# Designing an antibody Fv against a RelE/ParE-like toxin

The target is a bacterial RelE/ParE-like toxin: MPIQHKIYPEARRRMIDIWHYTDKKWGEQQADKYIRGIYNAIEKASESKYLWRKVEHEEIKGIFYIIYQYHHIFFRELSEGRLGVVNVLHSRMDIPSRLKESIE

The starting Fv, its heavy (HC) and light (LC) chains each numbered sequentially: VH: QVQLQESGPGLVKPSETLSLTCTVSGGSISDYFSSWIRQPPGKGLEWIGYIYSDGSTNYNPSLKSRVTISVDTAKNQFSLNLNSVTAADTAVYYCARQNPGPLIRLPGDEGLDVWGQGTPVTVSS VL: DIVMTQSPLSLPVTPGEPASMSCRSSQSLLNYEGDNDLDWYLQKPGQSPQLLIYLASSRASGVSDRFSGSGSGTNFTLKISRVEAEDVGVYYCMQDLEAPFTFGPGTKVDIK

Predicted structure:
């Protein structure tokens, strides 16, 4: 069976938000394509640790990210090569504030 | 330099189909949404709909039953068909490209950033 | 459909003076990213519309810094710091938060 990465509740909510916004503005086909792109980026990250960037913040530990288009995909390393995706945030957002809210 | 130019008949009889083509030069249409907008004489702007290069479309519900937008990426063109026209469809018709911003394309001015000159269409017997 | 309104519908101006106009939407244009999906277009006499402002406050390339956009949610303002003769025309706001994209009725700017 393929490795199944964990999508944390806040990340899932954000991905649903991205899908709905894209669907309302550009249609379902574009929304599906973008979400598929995020999942493909997560899989690519799980295969290539050299792509990971570390979040440097005194209150945020063990969190890494990659960028897909204009979204930062934040995750932590789990057992057996799995990733736990903790949030997906647009680069225009206040990333430290939003990320602190999601590490609970 | 990207340019858009509308072409088609300026006079259409009632109940017939209005057909227009927008030709894009100086750039590709593949990464942008290709849009039609119209403006009745002395009035404001009305969005008709758009098409993306994969054929996906979205139409103004007020026109959806009568409108078809199509794209030919090999010719760098997109087209508007509006069926069963009446005098209310008399307007200047614009094509425009729509930059979707970072979601689909590289950064740039988001929105309807390049417009054609507009082509007047009169619906009359 | 999101209904857009503008005021005033006619705005007489004097060259060199500031000008201001408003746009309102029937529902919030604030998207999930924290941006407002509101554009401003200028249609000069006999010309096609041209993009001035996107995301409520971002000036399009080549647009004079005399133009500034502001506002959030349902209320938006376009300001011209010093009106010039070339600013004459009709200013439309448009929402692109969701299809169908909708324009306001326009503010016609004329020299007194």
């Amino acid at each position: 069976m393929p490795i199944q990465h964990k999508i944390y509740p806040e990340a899932r909510r954000r991905m649903i938000d991205i899908w709905h916004y894209t669907d309302k503005k550009w249609g379902e086909q574009q929304a599906d394509k973008y979400i598929r792109g995020i999942y493909n980026a997560i899989e690519k990250a799980s295969e290539s640790k050299y792509l990971w960037r570390k979040v440097e913040h005194e209150e945020i530990k063990g969190i890494f990210y990659i960028i897909y288009q204009y979204h930062h995909i934040f995750f932590r390393e789990l057992s057996e090569g799995r990733l736990g995706v903790v949030n997906v945030l647009h680069s225009r957002m206040d990333i430290p504030s939003r990320l602190k809210e999601s590490i609970e | 330099q990207v340019q858009l130019q509308e072409s088609g008949p300026g006079l259409v009889k009632p109940s017939e189909t209005l057909s227009l083509t927008c030709t894009v030069s100086g750039g590709s249409i593949s990464d942008y949404f290709s849009s039609w907008i119209r403006q009745p004489p002395g009035k404001g702007l009305e969005w008709i709909g758009y098409i993306y290069s994969d054929g996906s479309t979205n139409y103004n519900p007020s026109l959806k039953s009568r409108v078809t937008i199509s794209v030919d990426t090999a010719k760098n063109q997109f087209s508007l068909n509006l069926n069963s026209v009446t005098a209310a469809d008399t307007a200047v018709y614009y094509c425009a490209r729509q930059n979707p911003g970072p979601l689909i394309r590289l950064p740039g001015d988001e929105g309807l950033d390049v417009w054609g000159q507009g082509t007047p269409v009169t619906v009359s017997s | 459909d999101i209904v857009m309104t503008q005021s005033p519908l006619s705005l007489p101006v004097t060259p060199g003076e500031p000008a201001s106009m408003s746009c309102r939407s029937s529902q919030s244009l604030l998207n999930y990213e924290g941006d407002n999906d509101l554009d401003w277009y200028l249609q000069k006499p006999g010309q096609s519309p041209q993009l001035l402002i996107y995301l409520a406050s971002s000036r399009a390339s080549g647009v004079s810094d005399r133009f500034s956009g502001s506002g959030s949610g349902t209320n938006f303002t376009l300001k011209i710091s010093r009106v010039e003769a070339e600013d004459v025309g009709v200013y439309y706001c448009m929402q692109d938060l969701e299809a169908p994209f909708t324009f306001g009725p326009g503010t016609k700017v004329d020299i007194k």

All structures and binding outcomes here are computed predictions rather than measurements.

## The light-chain loop beside Arg92

What happens when CDR-L1 takes the swap LC D35G? The design comes out ahead in the prediction and becomes the template. Aspartate formed a salt bridge with the target's Arg92, whereas glycine makes no steady contact. Meanwhile, HC Pro100 and HC Pro102 gain backbone hydrogen bonds to the target's Trp26 and Tyr34. The bridge may be dispensable because other acidic side chains lie near Arg92.

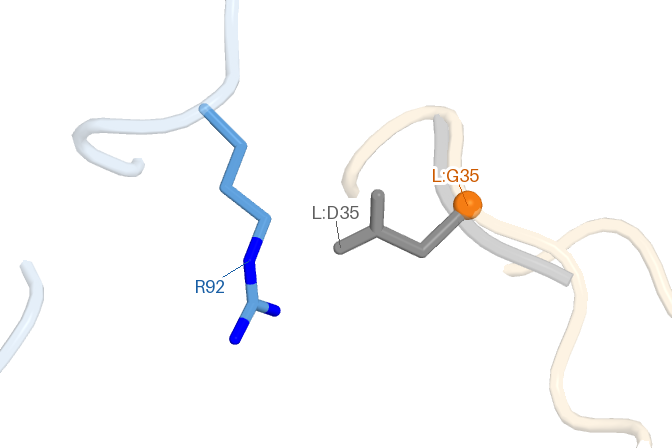
LC D35G beside Arg92, with the old side chain gray, the new one orange and target residues blue. Each close-up shows one of several predicted models, with close polar atoms joined by dashes; the text follows the consensus of the predictions, so the two can differ.

## Around Trp26 and Gln30

How does HC F33V in CDR-H1 fare with LC F101I in CDR-L3? It scores far below the template. Both phenylalanines lay against the target's Trp26, and the new design yields no reliable pose. Smaller side chains may leave the tryptophan poorly enclosed.

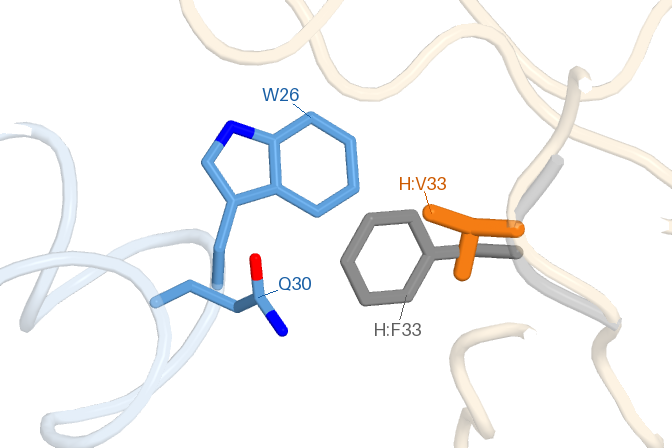
HC F33V with the target's Trp26 and Gln30.

And HC S56T in CDR-H2 with LC F101Q? This pair is predicted to be very damaging. Threonine keeps serine's hydrogen bond to the target's Gln30 and adds contact with Gln29. Glutamine only grazes Lys25, where phenylalanine covered Lys25 and Trp26. The missing ring is the likelier cause, though neither swap is tested alone.

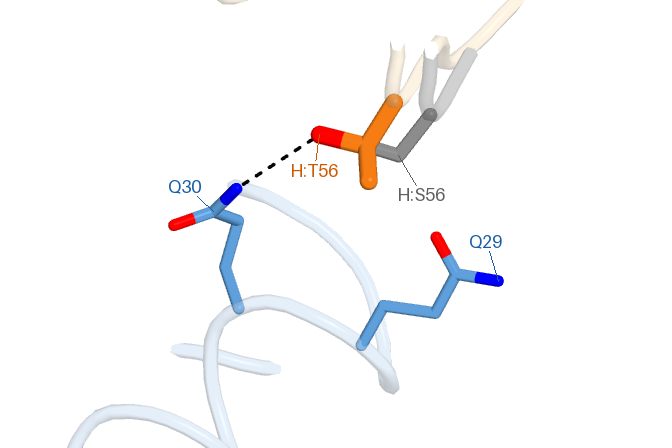
HC S56T with the target's Gln29 and Gln30.

What about HC Y50F, also in CDR-H2? It is predicted to be tolerated, scoring about level, and the template stays. The ring still rests on the target's Trp26, so the lost hydroxyl's bonds to the Lys25 and Trp26 backbone appear to add little.

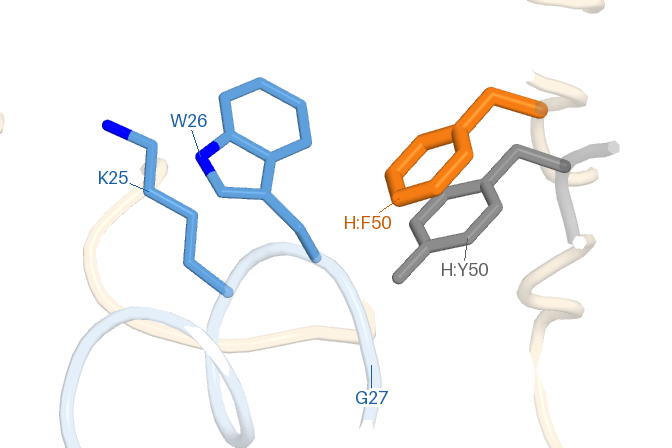
HC Y50F with the target's Lys25, Trp26 and Gly27.

## CDR-H3 and the light-chain loops

Where does HC P102F in CDR-H3 lead, together with LC N36S in CDR-L1? The design scores above the template and replaces it. Proline touched the target's Tyr21 and Tyr70 and hydrogen-bonded to Tyr34 through its backbone. Phenylalanine contacts all of these plus Ile18, His71 and His90. LC position 36 makes no steady contact either way, so filling this largely aromatic patch plausibly explains the gain.

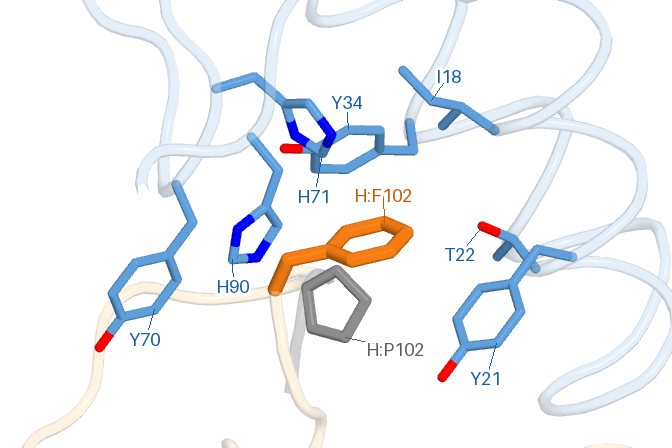
HC P102F among the target's Ile18, Tyr21, Thr22, Tyr34, Tyr70, His71 and His90.

What follows from LC G35S with LC L97Y in CDR-L3? The combination is computed to be favorable and becomes the template. Serine adds a hydrogen bond to the target's Arg92. Tyrosine trades leucine's contact with Tyr21 for packing and a hydrogen bond with Lys24. Either could offset LC Asp37 losing its bonds to Tyr21 and Lys25.

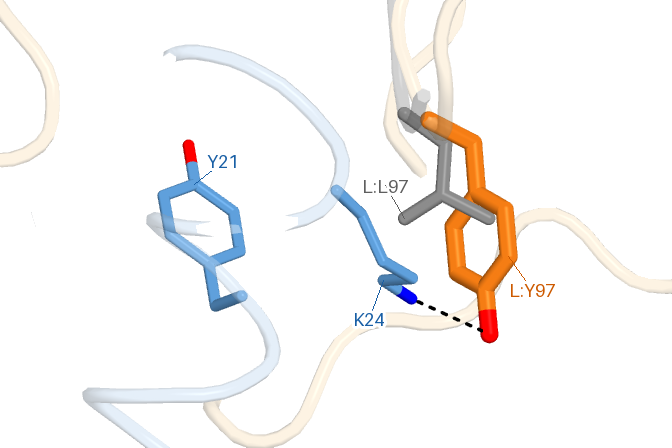
LC L97Y with the target's Tyr21 and Lys24.

How do HC P100E in CDR-H3 and LC Y32K in CDR-L1 perform? They come out far behind in the prediction. Glutamate keeps proline's contact with the target's Trp26 and pairs with Lys25, while lysine pairs with Asp17. But tyrosine's packing on Ile18, Tyr21 and Met93 disappears, as does its hydrogen bond to His71, and the pose shifts. Salt bridges seem poor compensation for a well-seated ring.

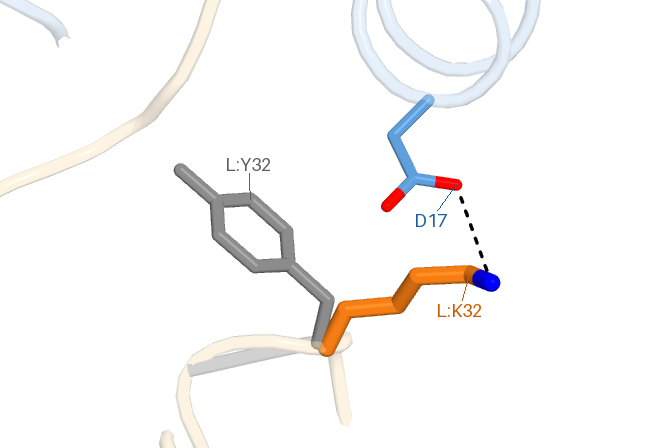
LC Y32K by the target's Asp17, with the old binder laid onto the new pose.

What of HC S56R with HC L103F in CDR-H3? The computed result is strongly unfavorable. Arginine reaches the target's Trp26 and Gln30, where serine only brushed Gln29 and Gln30. Leucine nestled against Tyr21, Thr22 and Tyr34, with backbone hydrogen bonds to Tyr34 and Tyr70. Phenylalanine still packs nearby but loses those bonds. The pose moves, perhaps to accommodate the added bulk.

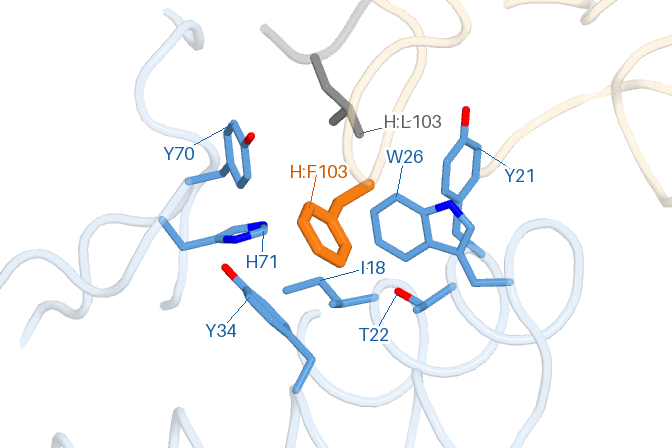
HC L103F among the target's Ile18, Tyr21, Thr22, Trp26, Tyr34, Tyr70 and His71, with the old binder laid onto the new pose.

How does HC L103Q do alongside LC S35R? The design scores far below the template. Glutamine abandons leucine's site and touches only the target's Gln69, while arginine replaces serine's hydrogen bond with a positive charge near Arg92. Lost packing and repulsion could both contribute.

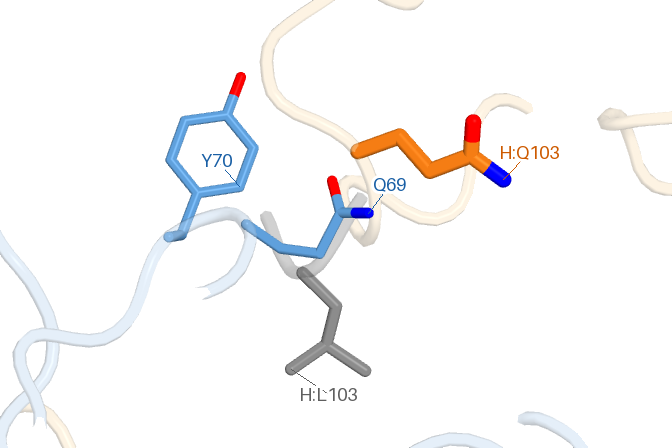
HC L103Q with the target's Gln69 and Tyr70, the old binder laid onto the new pose.

What comes of HC F102G with LC E33M in CDR-L1? The prediction puts it far behind. In this template, phenylalanine lies against the target's Tyr21, His90 and Arg92, whereas glycine holds no lasting contact. Methionine keeps glutamate's packing on His90 and Met93 and adds Tyr21, but cannot form its salt bridge to Arg92. Either loss may matter.

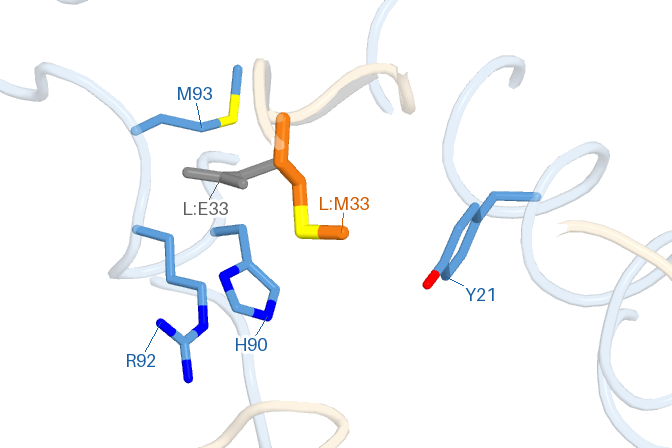
LC E33M with the target's Tyr21, His90, Arg92 and Met93.

And HC P100S with LC Y32W? These swaps are predicted to be severely damaging. No trustworthy pose emerges, so explanations are tentative. Serine may loosen the loop where proline met the target's Trp26, or tryptophan may not fit tyrosine's niche by Ile18 and His71.

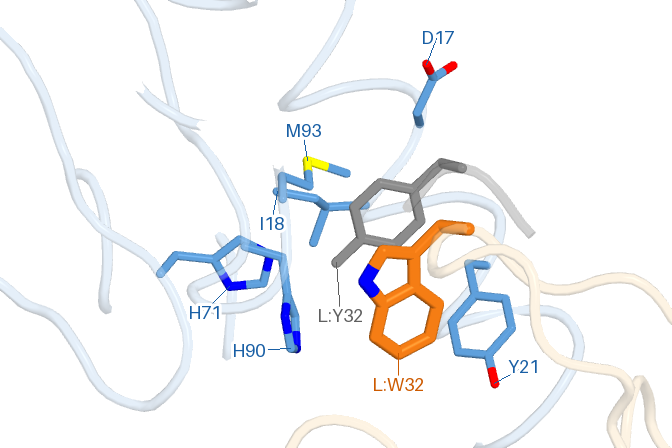
LC Y32W with the target's Asp17, Ile18, Tyr21, His71, His90 and Met93.

Where do HC G101K in CDR-H3 and LC L55A in CDR-L2 land? They score far below the template. Lysine leans on the target's Tyr70, which glycine scarcely reached. Alanine loses leucine's packing on Arg92, and HC Phe102 also lets go of that arginine. Possibly Arg92 needs this cover, or the loop needs glycine's flexibility.

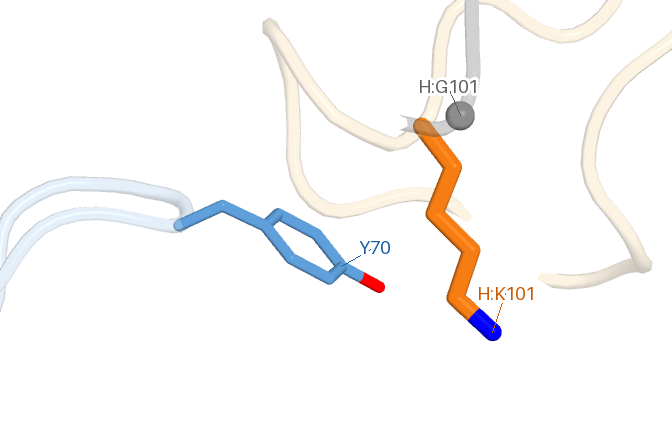
HC G101K beside the target's Tyr70.

What about HC L103V with LC S35N? Despite their modest chemistry, the swaps are computed to be highly unfavorable. Valine loses leucine's packing and backbone bonds, only skimming the target's Gln69 and Tyr70, while asparagine loses serine's hydrogen bond to Arg92. HC Arg105 also releases Gln69, suggesting that CDR-H3 is unseated.

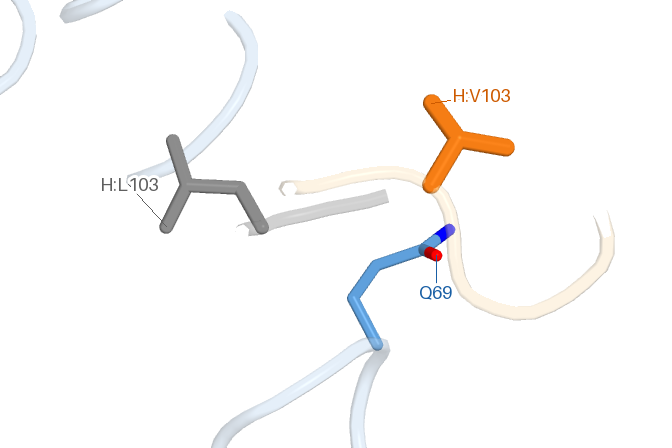
HC L103V near the target's Gln69, with the old binder laid onto the new pose.

## CDR-H1 and CDR-H2

How does HC F33I fare alone? It comes out behind in the prediction. Isoleucine keeps contact with the target's Trp26 but not Gln30, and CDR-H3 contacts rearrange. Phenylalanine's broad ring apparently spans this site better than a branched side chain.

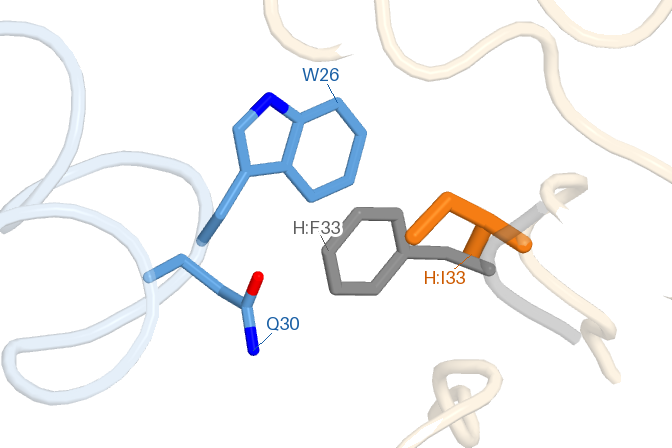
HC F33I with the target's Trp26 and Gln30.

What happens with HC Y50D and HC Y52R in CDR-H2? The design scores far below the template, with no dependable pose. The tyrosines lay against the target's Trp26 and Gln30, respectively, and charged replacements probably suit that packing poorly.

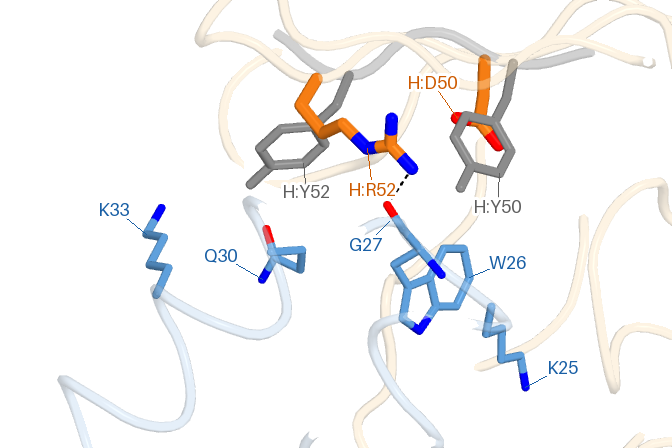
HC Y50D and HC Y52R with the target's Lys25, Trp26, Gly27, Gln30 and Lys33.

## What this target wants

The best design carries HC P102F with LC D35S, N36S and L97Y, and scores far above the start, with a confidently predicted interface: VH: QVQLQESGPGLVKPSETLSLTCTVSGGSISDYFSSWIRQPPGKGLEWIGYIYSDGSTNYNPSLKSRVTISVDTAKNQFSLNLNSVTAADTAVYYCARQNPGFLIRLPGDEGLDVWGQGTPVTVSS VL: DIVMTQSPLSLPVTPGEPASMSCRSSQSLLNYEGSSDLDWYLQKPGQSPQLLIYLASSRASGVSDRFSGSGSGTNFTLKISRVEAEDVGVYYCMQDYEAPFTFGPGTKVDIK

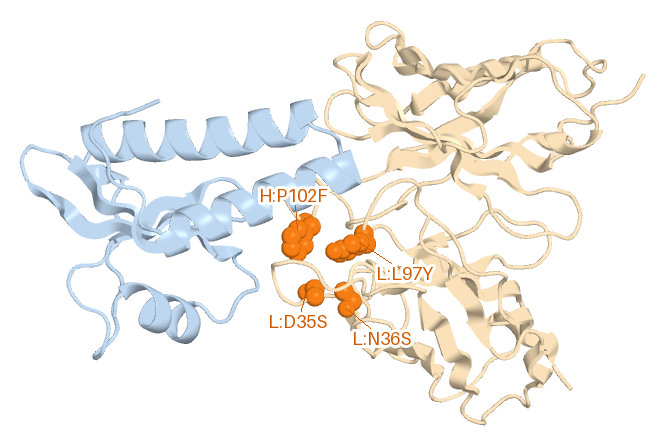
The final complex, with the target pale blue, the binder pale orange and side chains differing from the start as orange spheres.

The predictions favor aromatic rings around the target's Trp26, supplied by HC Phe33, HC Tyr50 (or phenylalanine) and LC Phe101. Around the target's Tyr21, they favor HC Phe102, HC Leu103 and LC Tyr32. Near its Arg92, they favor a small residue at LC position 35, with LC Glu33 supplying negative charge and LC Leu55 nonpolar cover. LC Tyr97 suits the target's Lys24, while LC Asp96 and HC Glu110 pair with its Lys25.

The predictions discourage shrinking the rings, exchanging them for charges, placing positive charge beside Arg92, or altering HC positions 100, 101 and 103. Most of these preferences rest on paired swaps, so each position's share remains uncertain.